The target was the Big-1 domain-containing protein from Planctomycetales bacterium, and the binder was a minibinder of 86 residues.

Target sequence: MSRFLSTSLIVAISLLVGCSSTPDGQRPVAKTEVTVNYKGKPVEGATITFVASDDKHPAFGITDANGKAWITTYTPGDGAIVTAHMVSITKMQLDPKGNREVKDQEDPEYDPTAPPNMAPPKNMLPNKYQLVTTSGLKAEIKQIDKNEVTFDLDD

Starting minibinder sequence, the first template: EEELTEEEEEFFEENKSLMRSVGFSDEEFRELILPEAELFLVLEEAIKKAEEEAKKNPDFAGEASFLLYLRSYFAEMVLELRKREQ

Computed backbone of the complex, before any changes:
């Protein structure tokens, strides 16, 4: 059990996953390229999450050095489901100061009650964009050859 | 209780060190190996709850940041697994 995560915050039922066959239940997708800027500059390494309002299957992309990401739902680069989506964008980084905490070479490695080995990670983008339900970011994906979506983020 | 597939066991083995570093036991991590849509929903709710708890009790400050990091990490791993399947 995580010292910072109450078991009441996470309830999970392990299910058989990883069927290699593609189920017939996949929805139509369309190629989608997202550009992310923050204060007018491209954001590298940002994680983009798309969630359709009527389908809980998420789609993801990670921006490159030009702030651009192709979105993946089922197969690499296939895009997002043809519908309206709520979007979140974060850029999480580990805090280097926290990585030294376990102490000056001491090794608590078999103490399950020890605190996490690192300081809380930092979101390098404004926190208001971190959840699909509260970010205010949206994308309408249409059945066309390429959807181009740009998010210009600010404080 | 269901057993993990070979692919899920590989995912578990590749990521268990990270999960331990953020405070998950191996048993807790195995319980989070879920279909992608379900895992995302669980993480979204956990992040919302962690932020609400932090308002009530500052000792829980930072918990949402760990969960946000995990969500980003899992998204990256899902993308990587899909490349391996090509």
């Amino acid at each position: 059990m995580s010292r910072f995560l109450s078991t009441s915050l996470i309830v999970a039922i392990s299910l058989l996953v990883g069927c290699s066959s593609t189920p017939d239940g996949q929805r139509p997708v369309a190629k989608t390229e997202v550009t992310v800027n923050y204060k007018g500059k491209p954001v590298e390494g940002a994680t983009i999450t798309f969630v359709a309002s009527d389908d809980k299957h998420p789609a993801f992309g990670i921006t490159d050095a030009n702030g651009k990401a192709w979105i993946t739902t089922y197969t690499p680069g296939d895009g997002a489901i043809v519908t309206a989506h709520m979007v979140s964008i974060t850029k999480m980084q580990l805090d280097p100061k926290g990585n030294r905490e376990v102490k000056d070479q001491e090794d608590p490695e078999y103490d399950p009650t020890a605190p996490p080995n690192m300081a809380p990670p930092k979101n390098m983008l404004p926190n208001k964009y971190q959840l699909v339900t509260t970010s205010g970011l949206k994308a309408e994906i249409k059945q066309i050859d390429k959807n181009e979506v740009t998010f210009d983020l600010d404080d | 209780e269901e057993e993990l597939t070979e692919e899920e066991e590989e995912f578990f083995e590749e990521n268990k060190s990270l999960m331990r570093s953020v405070g998950f036991s191996d048993e807790e991590f195995r319980e989070l190996i879920l279909p992608e849509a379900e895992l995302f929903l669980v993480l979204e709710e956990a992040i919302k709850k962690a932020e609400e708890e932090a308002k009530k009790n500052p000792d829980f400050a930072g918990e949402a940041s760990f969960l946000l990091y995990l969500r980003s990490y899992f998204a990256e791993m899902v993308l990587e697994l899909r490349k391996r399947e090509q």

All structures and all changes in binding described here were computed by a model; none was measured in an experiment.

Modeling suggested that, upon I33F + S65Y + R71S, the binder lost a great deal of affinity for the target. In the template, I33 on helix 2 made only faint contact with target L15. On helix 4, the S65 side chain hydrogen-bonded to the backbone of target P121 and also rested against that proline, while the R71 side chain hydrogen-bonded to the backbone of target Q130. The model could not place the triple mutant reliably, so no new contacts could be read. Serine is much shorter than arginine and carries no charge, so R71S may have cost the bond to Q130, but the three mutations were not separated. The starting design remained the template.

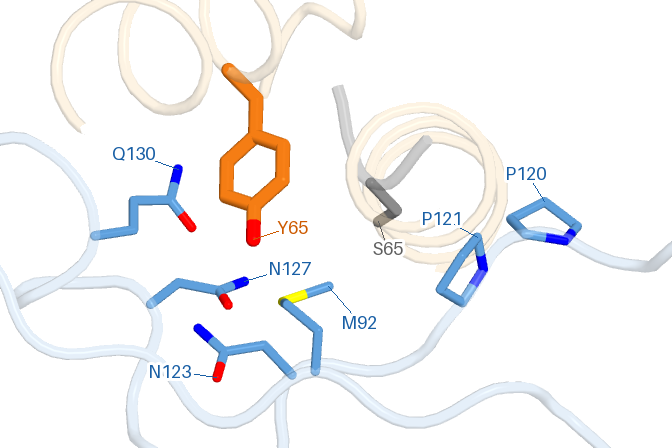
Close-up of S65Y laid onto the template's pose, with the old side chain in gray, the new one in orange and target residues M92, P120, P121, N123, N127 and Q130 in blue. Each close-up shows one of several predicted models, with close polar atoms joined by dashes; the discussion ignores those that don't recur across predictions.

Under S17K, predicted affinity for the target went up. S17 lay on helix 1 and had no lasting contact with the target; K17 only grazed target V102. The binder also shifted in its modeled pose, and the side chain of R82, far away on helix 4, gained a hydrogen bond to the backbone of target T73. That new polar contact may have contributed more than the slight touch at V102, although the contacts do not settle the matter. The S17K mutant became the template.

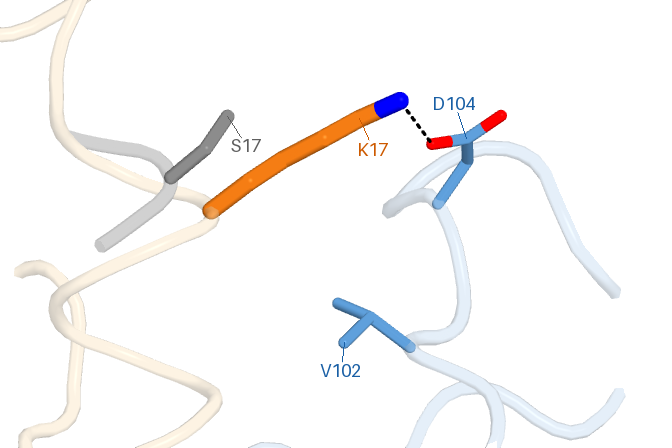
Close-up of S17K, with target residues V102 and D104.

Per the model, D59R + L68E + E85R probably lowered affinity for the target by a wide margin. D59, in the loop before helix 4, and E85, near the end of that helix, had no steady target contacts. L68, in the middle of helix 4, packed against target M92 and Q130. No dependable pose was obtained for the mutant. Putting a negative charge where leucine had met the greasy side chain of M92 was a plausible cause, but this mutant alone could not separate it from the two charge reversals. The template stayed as it was, with S17K.

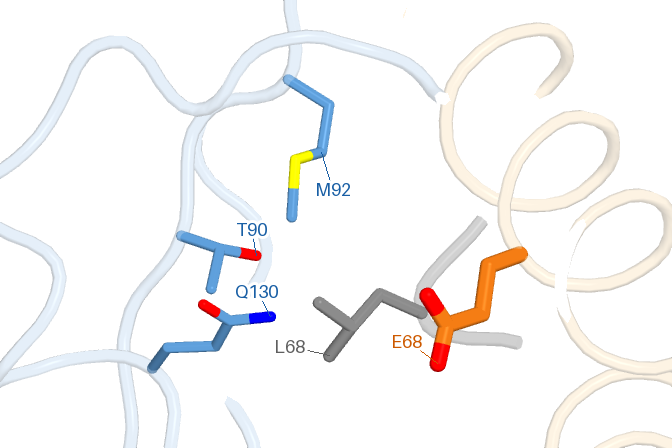
Close-up of L68E in the triple mutant, with target residues T90, M92 and Q130.

Under L68E alone, the interface with the target was predicted to become much weaker. The template's L68 again packed on target M92 and Q130, and again the mutant had no pose that could be trusted. Glutamate is charged and leucine is not, so the likely cost was the loss of a nonpolar contact with M92. The single mutation was therefore sufficient for a large predicted loss, though D59R and E85R could still have added to the harm in the preceding mutant. L68 was kept.

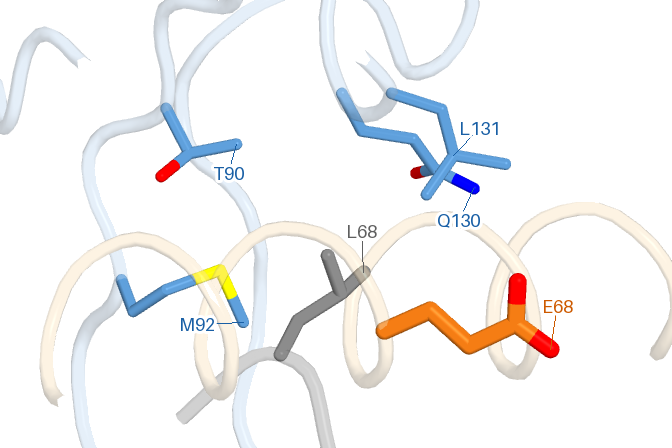
Close-up of L68E as a single mutation, laid onto the template's pose, with target residues T90, M92, Q130 and L131.

E85R, when placed in the template, unfavorably shifted predicted binding to the target. Neither E85 nor R85 held a steady target contact, so the change was indirect. The pose moved: K83 came to pack on target P76, but R82 no longer packed on Y74 and P76, and the backbone-to-backbone hydrogen bond between binder S21 and target N117 disappeared. These lost contacts may account for the decline, which was plain but smaller than that seen with L68E. The mutation was not carried forward.

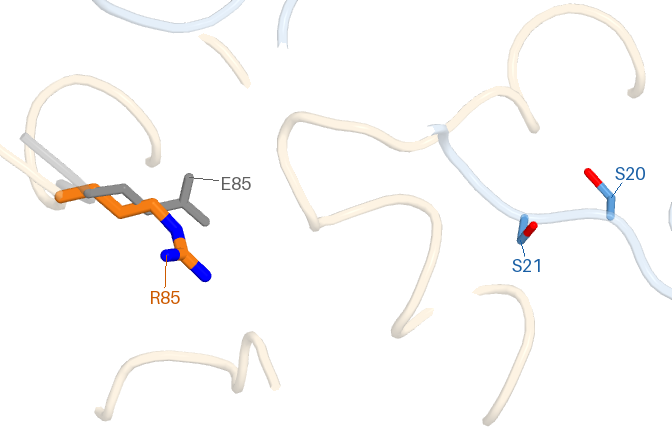
Close-up of E85R, with target residues S20 and S21.

Modeling suggested that, upon L79H, the binder lost much of its affinity for the target. L79 sat on helix 4 and packed against target F60, G61, I62 and T72, a largely nonpolar surface. Histidine is more polar than leucine and probably suited that surface poorly. The mutant's pose was too uncertain to show which contacts, if any, survived. The template kept L79.

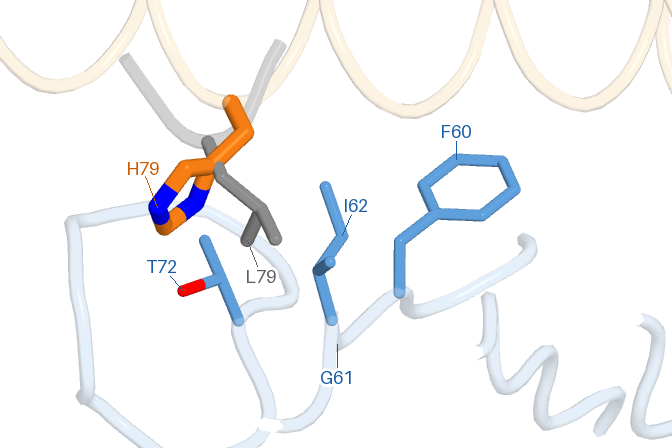
Close-up of L79H, with target residues F60, G61, I62 and T72.

Under E28K + P35N + L41K, predicted affinity for the target went up. In the template, neither E28 on helix 2 nor P35 in the following loop had a steady target contact, and their replacements had none either. L41, on helix 3, had packed on target K56; K41 did not. The pose also shifted, and the backbone-to-backbone hydrogen bond from S21 to target N117 was lost. The listed contacts thus fell while the prediction improved, so they do not explain the gain. Nor can it be assigned to any one of the three mutations. All three joined S17K in the template.

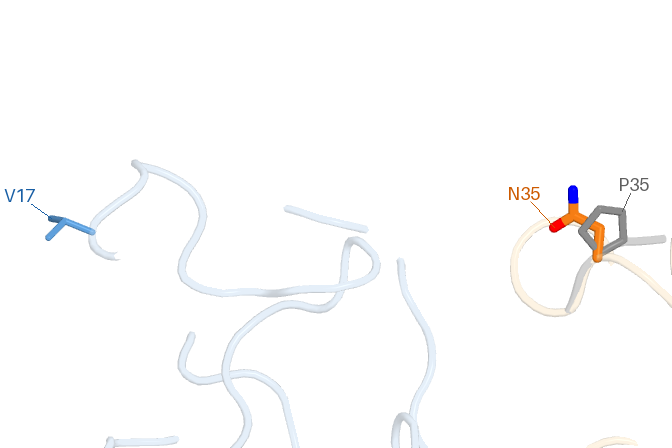
Close-up of P35N, with target residue V17.

Per the model, F40I probably boosted affinity for the target. F40, on helix 3, packed on target T49, V51, P58 and F60. I40 kept only P58 and F60, while Y69 on helix 4 gained a contact with target M92. Isoleucine is smaller than phenylalanine but still nonpolar, which may have let it keep the contacts with P58 and F60 while the neighboring helix settled against M92. The count of contacts at position 40 itself would not have suggested a gain. F40I was added to the template.

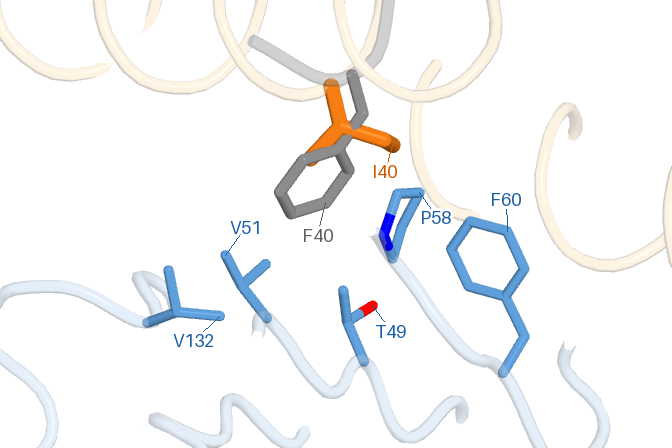
Close-up of F40I, with target residues T49, V51, P58, F60 and V132.

Under L68T, the interface with the target was predicted to become much weaker. L68 still packed on target M92 and Q130 in the new template. Threonine is uncharged, so charge could not be the cause here; it is, however, shorter than leucine and carries a polar hydroxyl, and probably filled the contact with M92 less well. The model gave no reliable pose for the mutant. L68 was retained.

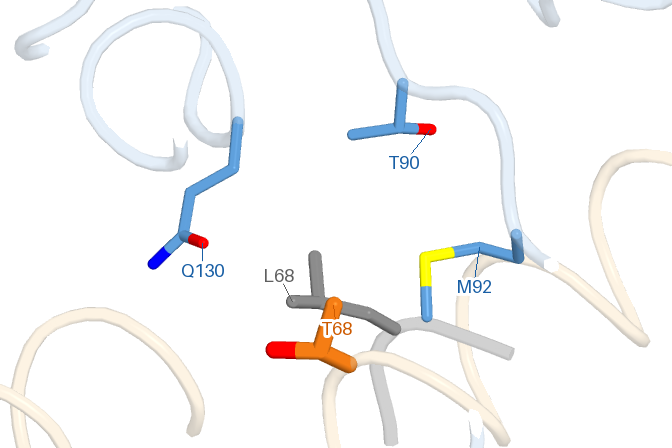
Close-up of L68T laid onto the template's pose, with target residues T90, M92 and Q130.

F60Y + E63Q + L79H, when placed in the template, shifted predicted binding to the target strongly in the unfavorable direction. The binder's own F60, in the loop before helix 4, and E63, on that helix, had no steady target contacts. L79 packed on the target's F60, G61, I62 and T72. L79H alone had produced a similarly large predicted loss in an earlier template, so the polar histidine was a likely contributor, whereas the effects of F60Y and E63Q remained unknown. The mutant's placement was unreliable, and the template did not change.

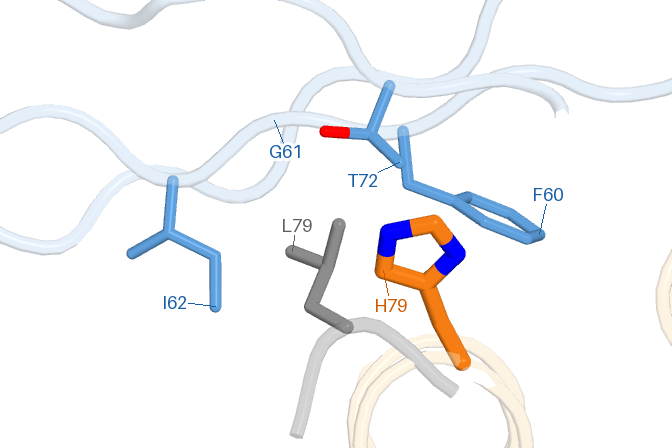
Close-up of L79H in the triple mutant, laid onto the template's pose, with target residues F60, G61, I62 and T72.

Modeling suggested that, upon V78A, the binder lost a large part of its affinity for the target. V78, on helix 4, packed on target F60. Alanine is also nonpolar but smaller, so it probably left part of that aromatic surface uncovered. The size of the drop was striking for so modest a trim, and without a trustworthy pose it could not be traced further. V78 stayed in the template.

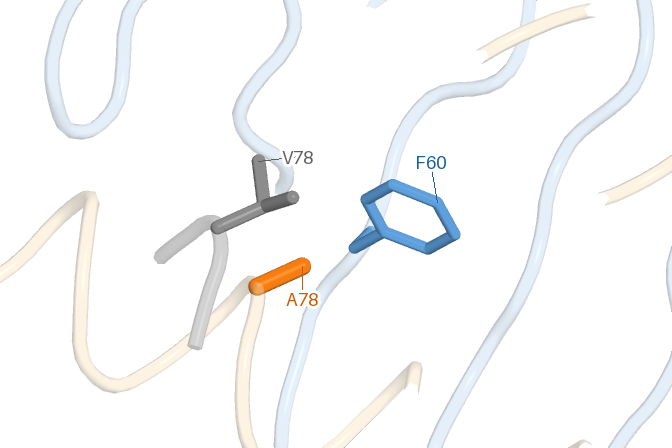
Close-up of V78A laid onto the template's pose, with target residue F60.

Under E36Q, predicted affinity for the target went down sharply. E36, on helix 3, packed on target P58, and Q36 did the same in a pose that could be read. The change listed elsewhere was the loss of the hydrogen bond from the R82 side chain to the backbone of target T73. Glutamine is close to glutamate in size but lacks its negative charge, so that charge may have mattered; still, the contacts do not fully explain so large a loss. The template kept E36.

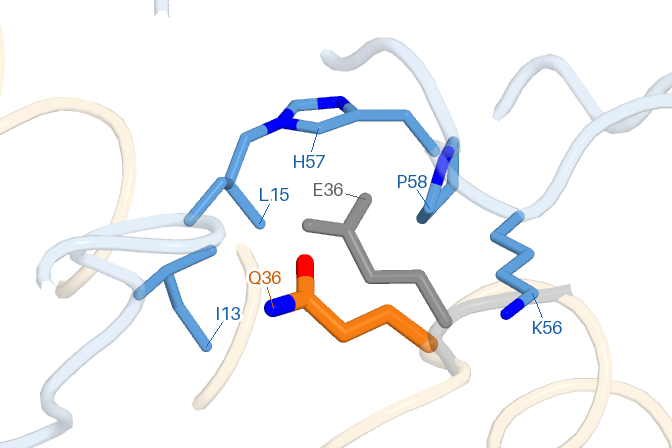
Close-up of E36Q with the old binder laid onto the new pose, showing target residues I13, L15, K56, H57 and P58.

Per the model, R71N + E76N + L79G probably lowered affinity for the target by a large amount. All three sites were on helix 4: the R71 side chain hydrogen-bonded to the backbone of target Q130, E76 packed on target I62, and L79 packed on F60, G61, I62 and T72. Glycine has no side chain with which to replace leucine's nonpolar contacts, which offers one likely reason. The shares of R71N and E76N could not be judged from this mutant, whose pose was unresolved. None of the three was adopted.

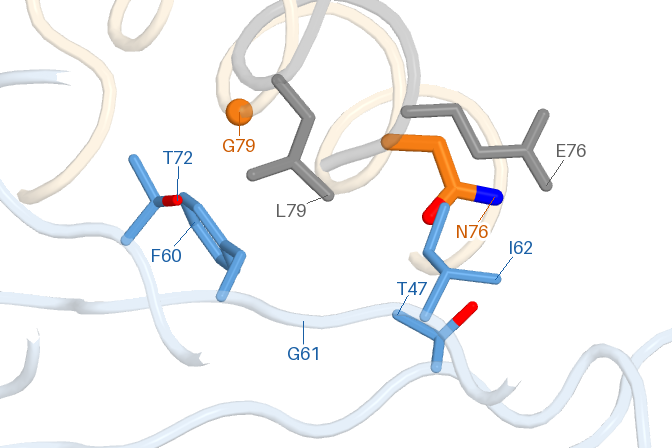
Close-up of L79G and E76N laid onto the template's pose, with target residues T47, F60, G61, I62 and T72.

Under L68E, tried again in the template that now carried F40I and the earlier accepted mutations, the interface with the target was once more predicted to become much weaker. L68 packed on target M92 and Q130 as before, and E68 again yielded no dependable pose. The same inference applied: a charged side chain was a poor substitute for leucine beside M92. The changes accepted since the first test had not made the site tolerant of glutamate. The template was unchanged.

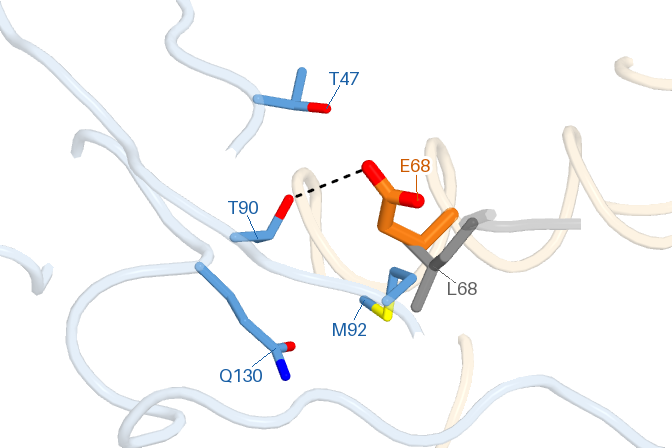
Close-up of L68E in the later template, with target residues T47, T90, M92 and Q130.

E76Q, when placed in the template, shifted predicted binding to the target strongly in the unfavorable direction. E76 packed on target I62 from helix 4. Glutamine is nearly the same size, so the missing negative charge was the most evident difference, but the contact with nonpolar I62 does not show why charge should matter. No reliable pose was available to help. E76 was kept.

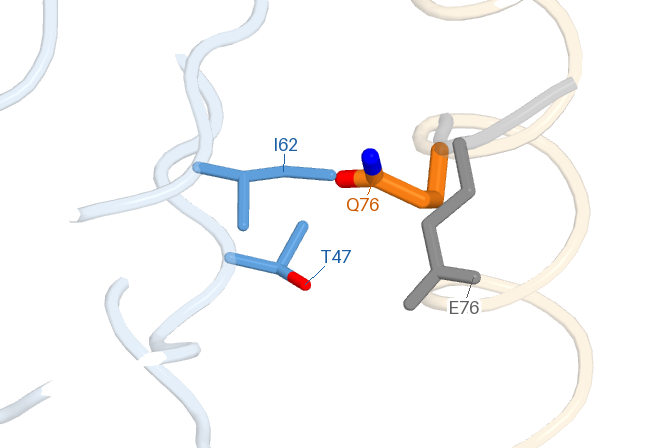
Close-up of E76Q laid onto the template's pose, with target residues T47 and I62.

The best design overall was therefore the F40I mutant, which also carried S17K, E28K, P35N and L41K. It was predicted to bind far better than the starting design, with a confidently modeled interface.

Sequence of the best design: EEELTEEEEEFFEENKKLMRSVGFSDEKFRELILNEAELIKVLEEAIKKAEEEAKKNPDFAGEASFLLYLRSYFAEMVLELRKREQ

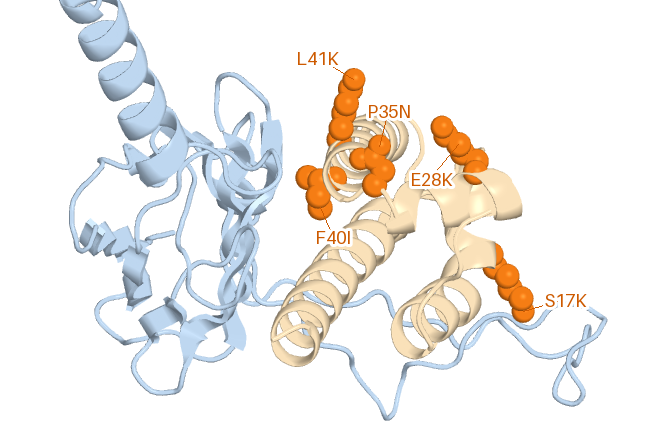
The whole complex of the best design, with the target in pale blue, the binder in pale orange and the side chains that differ from the start as orange spheres.

Taken together, the predictions favored a binder that covers this target mainly with helices 3 and 4. On helix 4, position 68 called for leucine against M92 and Q130, since both glutamate and threonine brought large losses. Position 79 likewise favored leucine against F60, G61, I62 and T72; histidine failed alone, and glycine failed in company. Position 78 favored valine over the smaller alanine against F60. On helix 3, position 40 favored isoleucine over phenylalanine beside P58 and F60, so a nonpolar side chain of moderate size appeared preferable to a larger aromatic one.

Glutamate was favored over glutamine at positions 36 and 76, for reasons the contacts left open. The side chains of S65 and R71 hydrogen-bonded to the backbones of P121 and Q130 and seem worth keeping, but they were changed only alongside other residues, so their individual value is unproven. Lysine at position 17 was favorable, as were K28, N35 and K41 as a group. Arginine at position 85 was best avoided, even though that site did not touch the target. Above all, the predictions advised against placing polar, charged or undersized side chains where helix 4 meets M92, F60 and I62, with the existing E76 as the exception.